An arginine, with its long, positively charged side chain, stands at one end of a mostly helical site on an XRE family transcriptional regulator from Bradyrhizobium. This protein is the target of an 80-residue minibinder.

Target sequence: MTIHPAIRLLIAEIEVFRGKTGMSSTAFGTLSLNDPKFVSDLHKGRTPSLSTMDKVRAFMQANDRAPSEHAGAA

Starting binder: MSEEALEFFERNYEKFRRMARNAIKAFREMGLENFGEELVQVLVTYISRAYKRAGVEISEEDLRRLVRRFVEREAREMSQ

A model of the two together, with the target as the first chain:
Amino acid sequence: MTIHPAIRLLIAEIEVFRGKTGMSSTAFGTLSLNDPKFVSDLHKGRTPSLSTMDKVRAFMQANDRAPSEHAGAA
Amino acid sequence: MSEEALEFFERNYEKFRRMARNAIKAFREMGLENFGEELVQVLVTYISRAYKRAGVEISEEDLRRLVRRFVEREAREMSQ
Repeated sequence: MTIHPAIRLLIAEIEVFRGKTGMSSTAFGTLSLNDPKFVSDLHKGRTPSLSTMDKVRAFMQANDRAPSEHAGAA
Repeated sequence: MSEEALEFFERNYEKFRRMARNAIKAFREMGLENFGEELVQVLVTYISRAYKRAGVEISEEDLRRLVRRFVEREAREMSQ
């Protein structure tokens, strides 16, 4: 199976972030895009738009610190 | 590479291991073989920030070599 390097990079970014923060794949999709299946769809080989990739990266950048700072009312 | 740089990596080893293993696991579940360069680049970016925040110096070249060896070891241990 061949996946574009840009998509492999995005997958690595998401999974490293999730490993750092402890965030589930479902929570990641919900909080970043309101799409709880986003991570599983990405792993199945679906290619997101460039604007979707930008939104996901922005989410990770904004949440690079402690996840508790974004709990609920955050 | 300084002893301080190696000690810092060791102090944070479990955090870095979770980050790396989560990504390796995901790629392997997808059946992908050629993921190492992407993962190394991402880890270098995150770990470099940790070094900078702590005021511990390491060259990008040294960090990349350290991270590459780290990823290779973790991937090998997980393949058993």

All structures and binding effects here come from computation, not measurement. Each variant swaps binder residues in the working design, the best so far, and is compared with it.

## Helix 1 and the loop

Is N22H+A26T+F27M+N34V a stronger binder? No, it is predicted to be far weaker.

Binder F27 lies against target R8, I11 and A12, whereas methionine keeps only A12. Binder V34 also drops a backbone hydrogen bond to target R8. Both losses may matter, despite contacts gained nearby, but the swaps cannot be separated here.

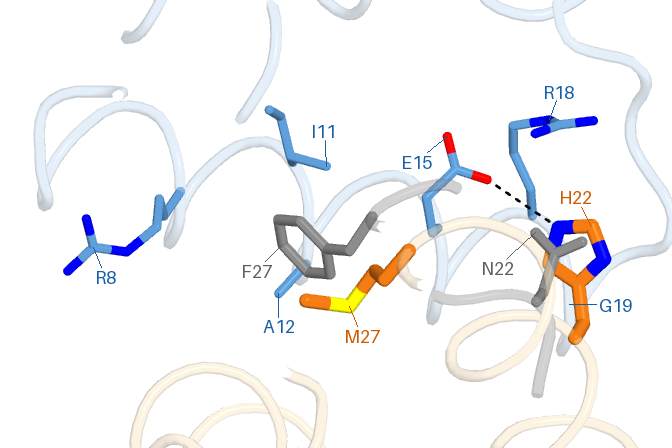
N22H and F27M near target R8, A12 and E15, with old side chains gray, new ones orange and target residues blue. In every panel, a dashed line is a polar contact in that particular model; some don't hold up in repeat predictions, and the text doesn't count them.

## Aromatics and their neighbors

What's the verdict on A26Q+F27W+Y46K+R49K? Unfavorable: much weaker predicted binding.

No reliable bound structure emerges. Tryptophan may crowd the space binder F27 fills, and K46 would put a positive charge where tyrosine rests against target V16 and K20.

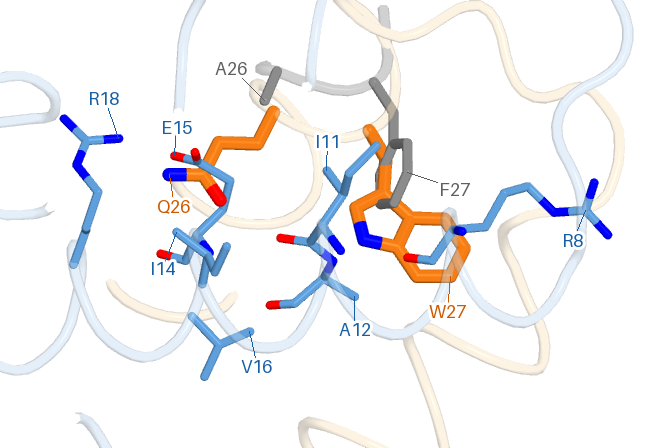
F27W and A26Q overlaid on the earlier pose, near target I11, A12 and E15.

## A loop leucine

Does L32I enhance binding? Yes, it is predicted to, and it joins the working design.

Leucine in the binder's loop touches target M1 and I3, while isoleucine, equally hydrophobic but branched nearer the backbone, touches only I3. The contacts do not explain the gain.

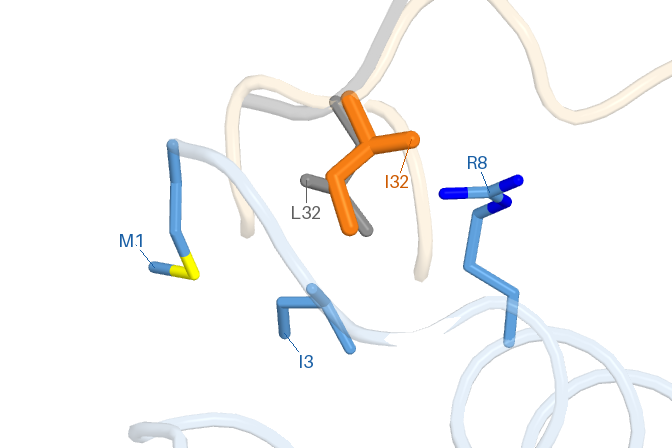
L32I beside target M1, I3 and R8.

## Charge at position 38

Which binds more tightly, E38R or the working design? The working design, by a wide predicted margin.

E38, on binder helix 2, forms a salt bridge with target R8. The variant cannot be placed with confidence, plausibly because arginine turns that attraction into repulsion.

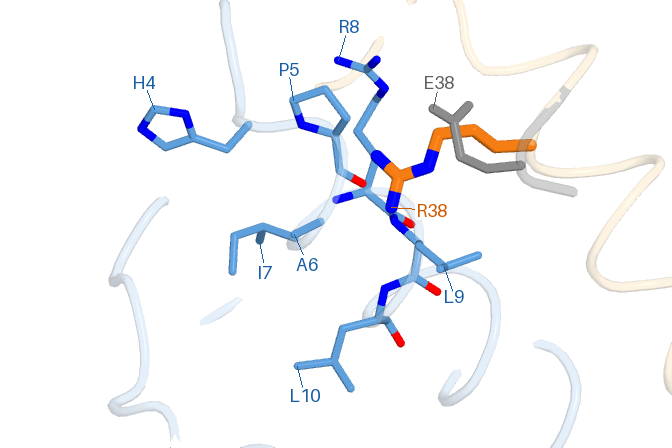
E38R overlaid on the earlier pose, near target R8 and L9.

## Swaps on both helices

Is A23Y+M30E+E38S+Y46Q a stronger binder? No, its computed binding is far weaker.

Its position on the target is uncertain. The swaps remove the acid paired with target R8, put a charge where binder M30 meets hydrophobic target I11, and take a ring away from target V16. Any could contribute, as could the bulk of binder Y23.

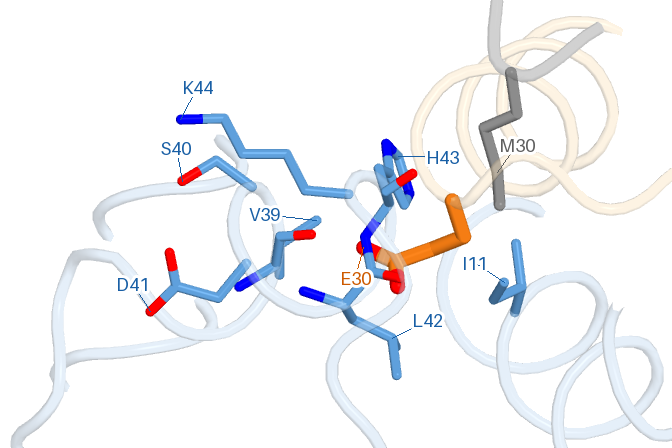
M30E overlaid on the earlier pose, near target I11 and H43.

## Position 27 alone

What's the verdict on F27M? Unfavorable: binding is expected to weaken.

The ring on binder helix 1 spans target R8, I11 and A12, but methionine reaches only I11. Although binder E33 gains a backbone hydrogen bond to target R8, a broad, rigid ring seems to cover this patch better than a flexible chain.

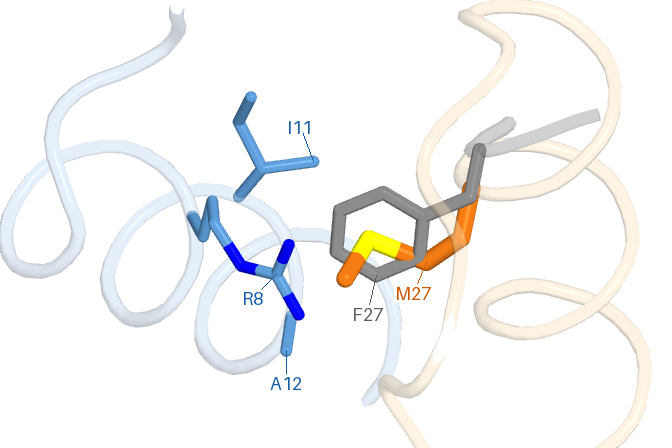
F27M beside target R8, I11 and A12.

## The hydrophobic face

Does F27E+M30F+L39N+V42F enhance binding? No, modelled binding falls sharply.

There is no dependable complex to inspect. Binder E27 and N39 would bring polar groups to the nonpolar surface around target A12, and F42 may be too large for valine's place.

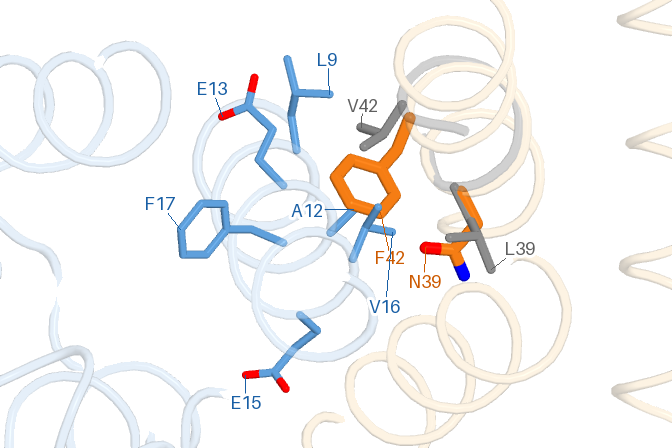
V42F and L39N overlaid on the earlier pose, near target A12, E13 and V16.

## A longer amide

Which binds more tightly, N34Q or the working design? Neither; the predictions look equivalent.

N34 in the binder's loop now only grazes target R8. Glutamine makes a backbone hydrogen bond to it without evident benefit, so the swap is not kept.

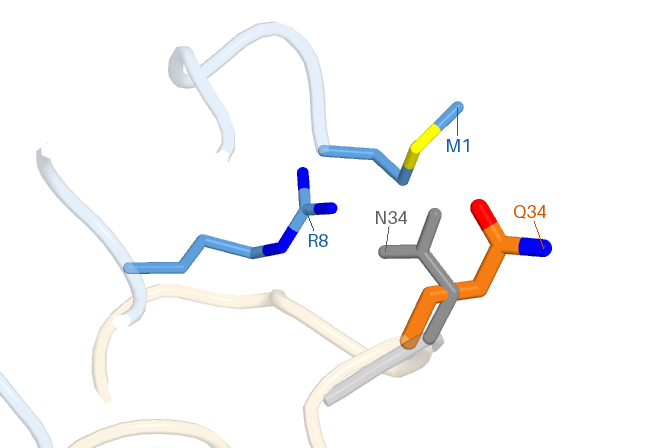
N34Q beside target M1 and R8.

## Branches and positive charges

Is R18I+M19V+G31R+E38K a stronger binder? No, it is predicted to be much weaker.

No clear binding arrangement appears. Binder K38 would face target R8 with a like charge, echoing E38R. Losing binder R18's hydrogen bond to the target G19 backbone, or shortening binder M19, may add to the cost.

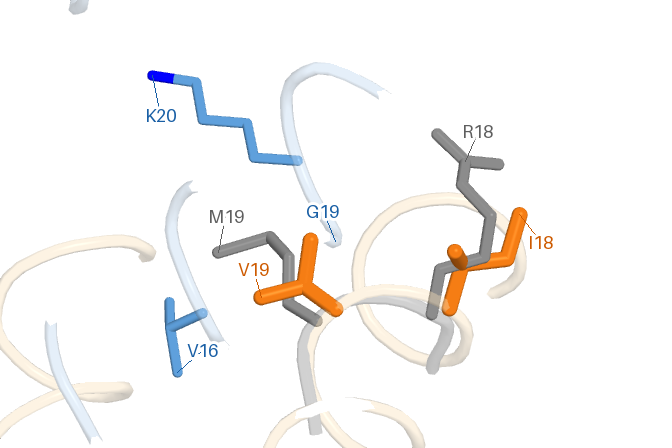
M19V and R18I overlaid on the earlier pose, near target V16, G19 and K20.

## Aspartates and helix 1

What's the verdict on E7R+K15L+N34D+E38D? Favorable: stronger predicted binding, and all four swaps enter the working design.

Binder D34 gains a salt bridge and a backbone hydrogen bond to target R8, while D38 retains the existing bridge. Binder L15 settles against target K20, which the former lysine may have repelled. Binder R7 makes no lasting contact, and binder F27 and I32 lose touch with target R8 and I3, respectively. Better charge matching is plausible, but no single swap can take the credit.

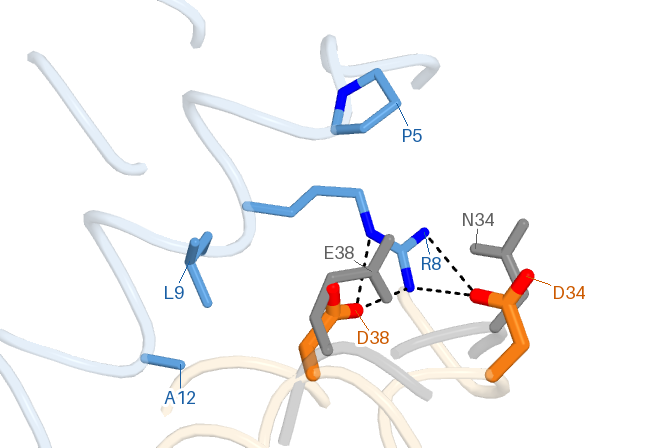
E38D and N34D around target R8 and L9.

## Size at position 42

Does V42L enhance binding? No, it greatly reduces predicted binding.

Leucine touches target A12, E13 and V16 just as valine does. Elsewhere, however, binder F27, D38 and Y46 lose packing against target I11, R8 and F17, respectively. The larger side chain may wedge helix 2 away from the target.

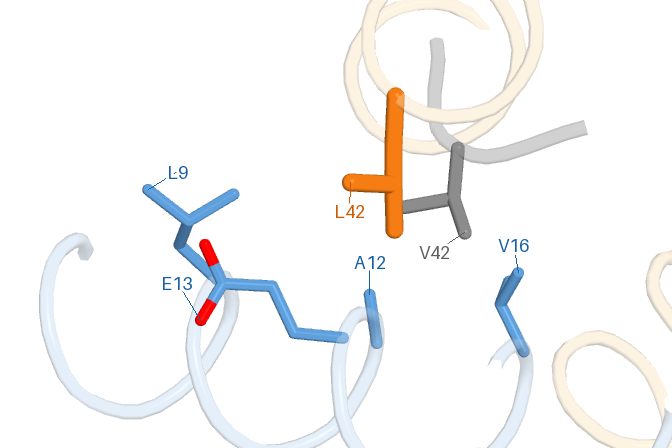
V42L against target A12, E13 and V16.

## Relocating the acids

Which binds more tightly, A23E+D38F+Q41L+R49E or the working design? The working design is predicted to, by far.

The variant finds no convincing placement. Binder F38 cannot form a salt bridge with target R8, and binder E23 would sit near the similarly charged target E15. Either could be costly.

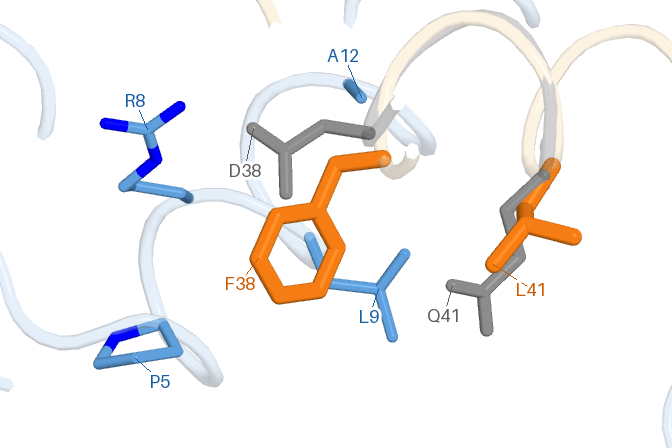
D38F and Q41L overlaid on the earlier pose, near target R8 and L9.

## An acid at position 41

Is Q41E a stronger binder? No, it is expected to bind about as well.

Q41 on binder helix 2 only brushes target L9, and glutamate has no persistent partner. This position appears peripheral, and glutamine stays.

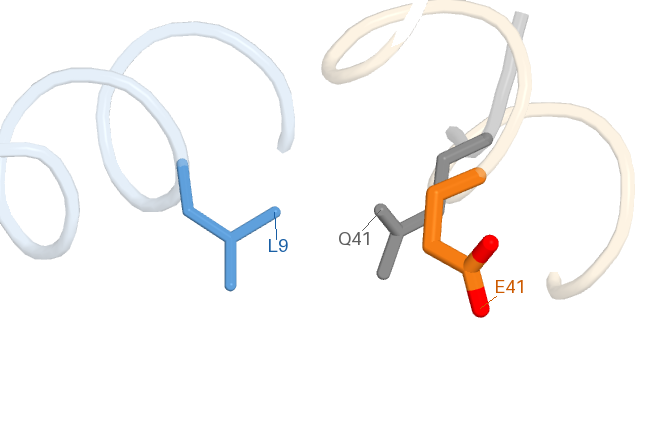
Q41E near target L9.

## Branching at position 19

What's the verdict on M19I? Unfavorable: far weaker computed binding.

Isoleucine on helix 1 keeps methionine's contacts with target V16 and K20 and adds G19, but binder Y46 loses target F17. Branching may disturb neighboring packing, though the contacts hardly explain so large a drop.

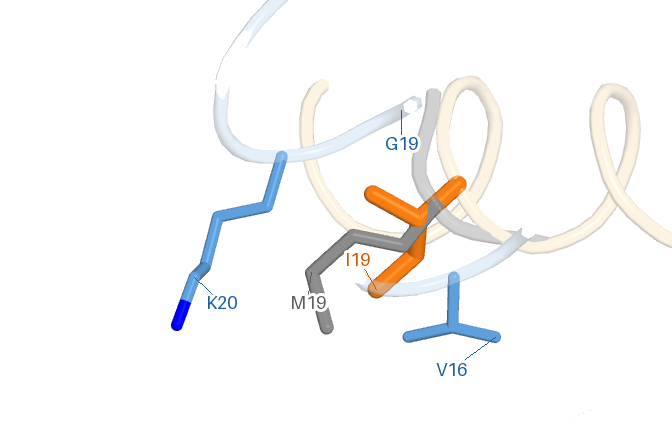
M19I beside target V16, G19 and K20.

## Amides across the interface

Does F27M+M30Q+D38Q+Q41N enhance binding? No, predicted binding drops steeply.

Binder Q30 and Q38 gain hydrogen bonds to the backbone of target H43 and P5, respectively. These apparently cannot offset the other changes, which include losing position 38's salt bridge and F27M, already unfavorable alone.

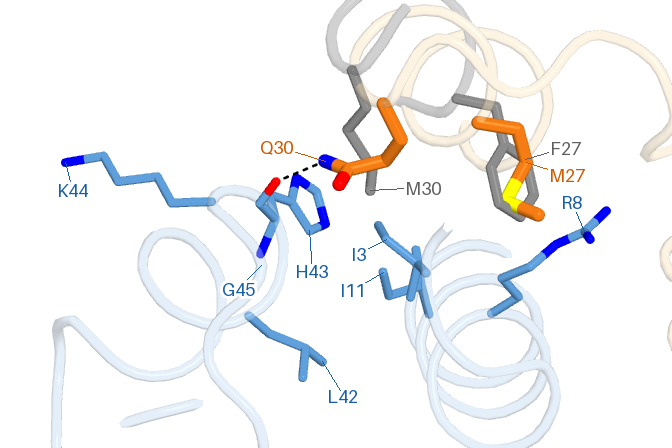
M30Q and F27M near target R8, I11 and H43.

## Arginine at position 26

Which binds more tightly, A26R or the working design? The prediction favors the working design.

Both side chains on helix 1 touch target E15. Arginine adds a hydrogen bond to target H43 but also approaches target R18, and that repulsion may outweigh the contacts gained.

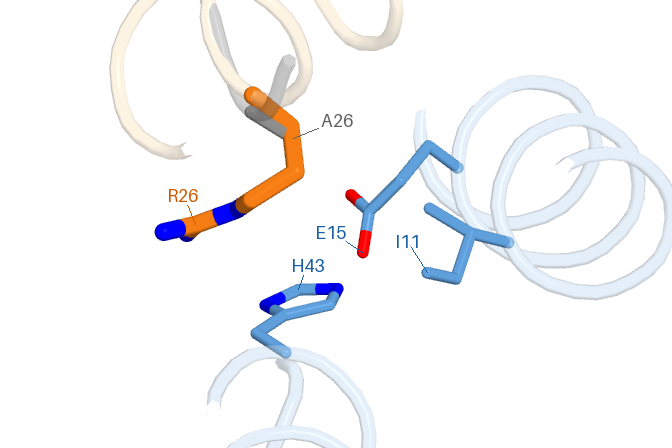
A26R beside target I11, E15 and H43.

## Amide to acid

Is N22D a stronger binder? No, it is modelled as weaker.

N22 on binder helix 1 hydrogen bonds to both the backbone and side chain of target E15. Aspartate loses both bonds, probably because it lacks the amide's donor group and shares glutamate's negative charge.

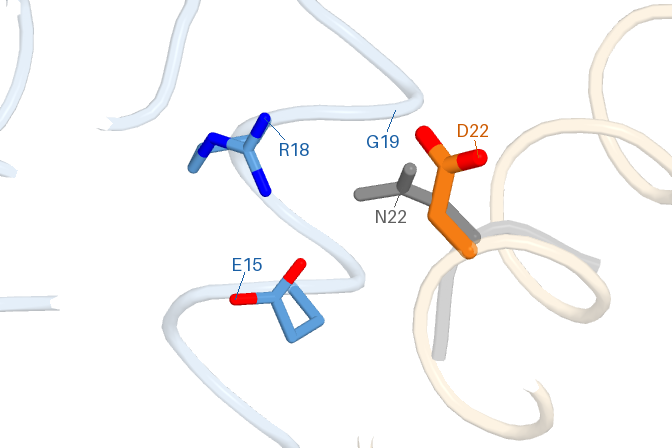
N22D near target E15, R18 and G19.

## Serine in the loop

What's the verdict on D34S? Indifferent: no real change in predicted binding, so aspartate stays.

Serine loses the salt bridge to target R8 but keeps the backbone hydrogen bond, while binder F27, I32 and D38 gain packing. This bridge therefore seems dispensable.

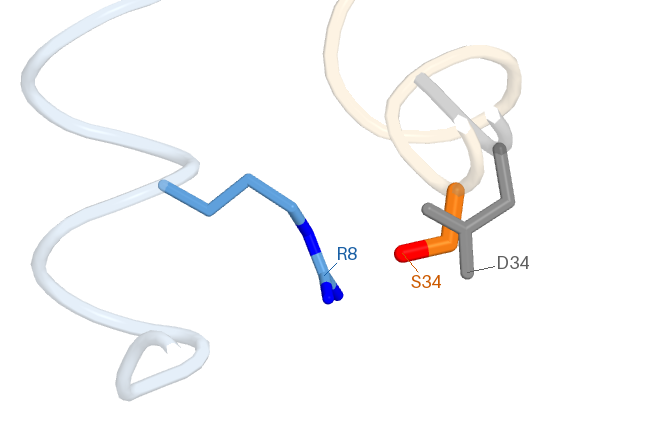
D34S beside target R8.

## What this target wants

The best design carries E7R+K15L+L32I+N34D+E38D and is predicted to bind far better than the start, with a confidently modelled interface.

Final binder: MSEEALRFFERNYELFRRMARNAIKAFREMGIEDFGEDLVQVLVTYISRAYKRAGVEISEEDLRRLVRRFVEREAREMSQ

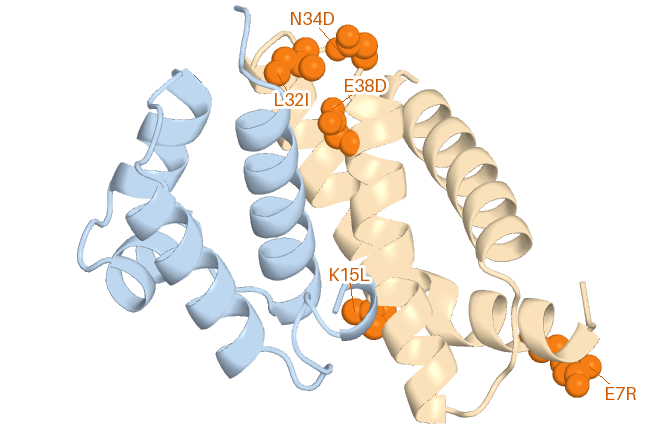
The whole final complex, with the target pale blue, the binder pale orange and side chains changed from the start as orange spheres.

The predictions favor an acid at binder position 38, facing target R8. Every variant lacking it fares far worse, though only E38R tests this alone. The loop accepts several polar residues at 34 and prefers isoleucine to leucine at 32.

Along the target helix, the predictions favor closely fitted hydrophobic side chains: binder F27 over target I11 and A12, compact binder V42 against target A12 and V16, and unbranched binder M19 against target V16 and K20. Binder L15, M30, L43 and Y46 extend that surface, although none is tested alone. Opposite target E15, a hydrogen-bonding asparagine at binder position 22 and a small alanine at 26 beat the alternatives tried.

For stronger predicted binding, avoid positive charge near target R8 or R18, negative charge near target E15, and extra bulk at binder position 42. Even a conservative hydrophobic swap can be costly, and added contacts do not guarantee a better design.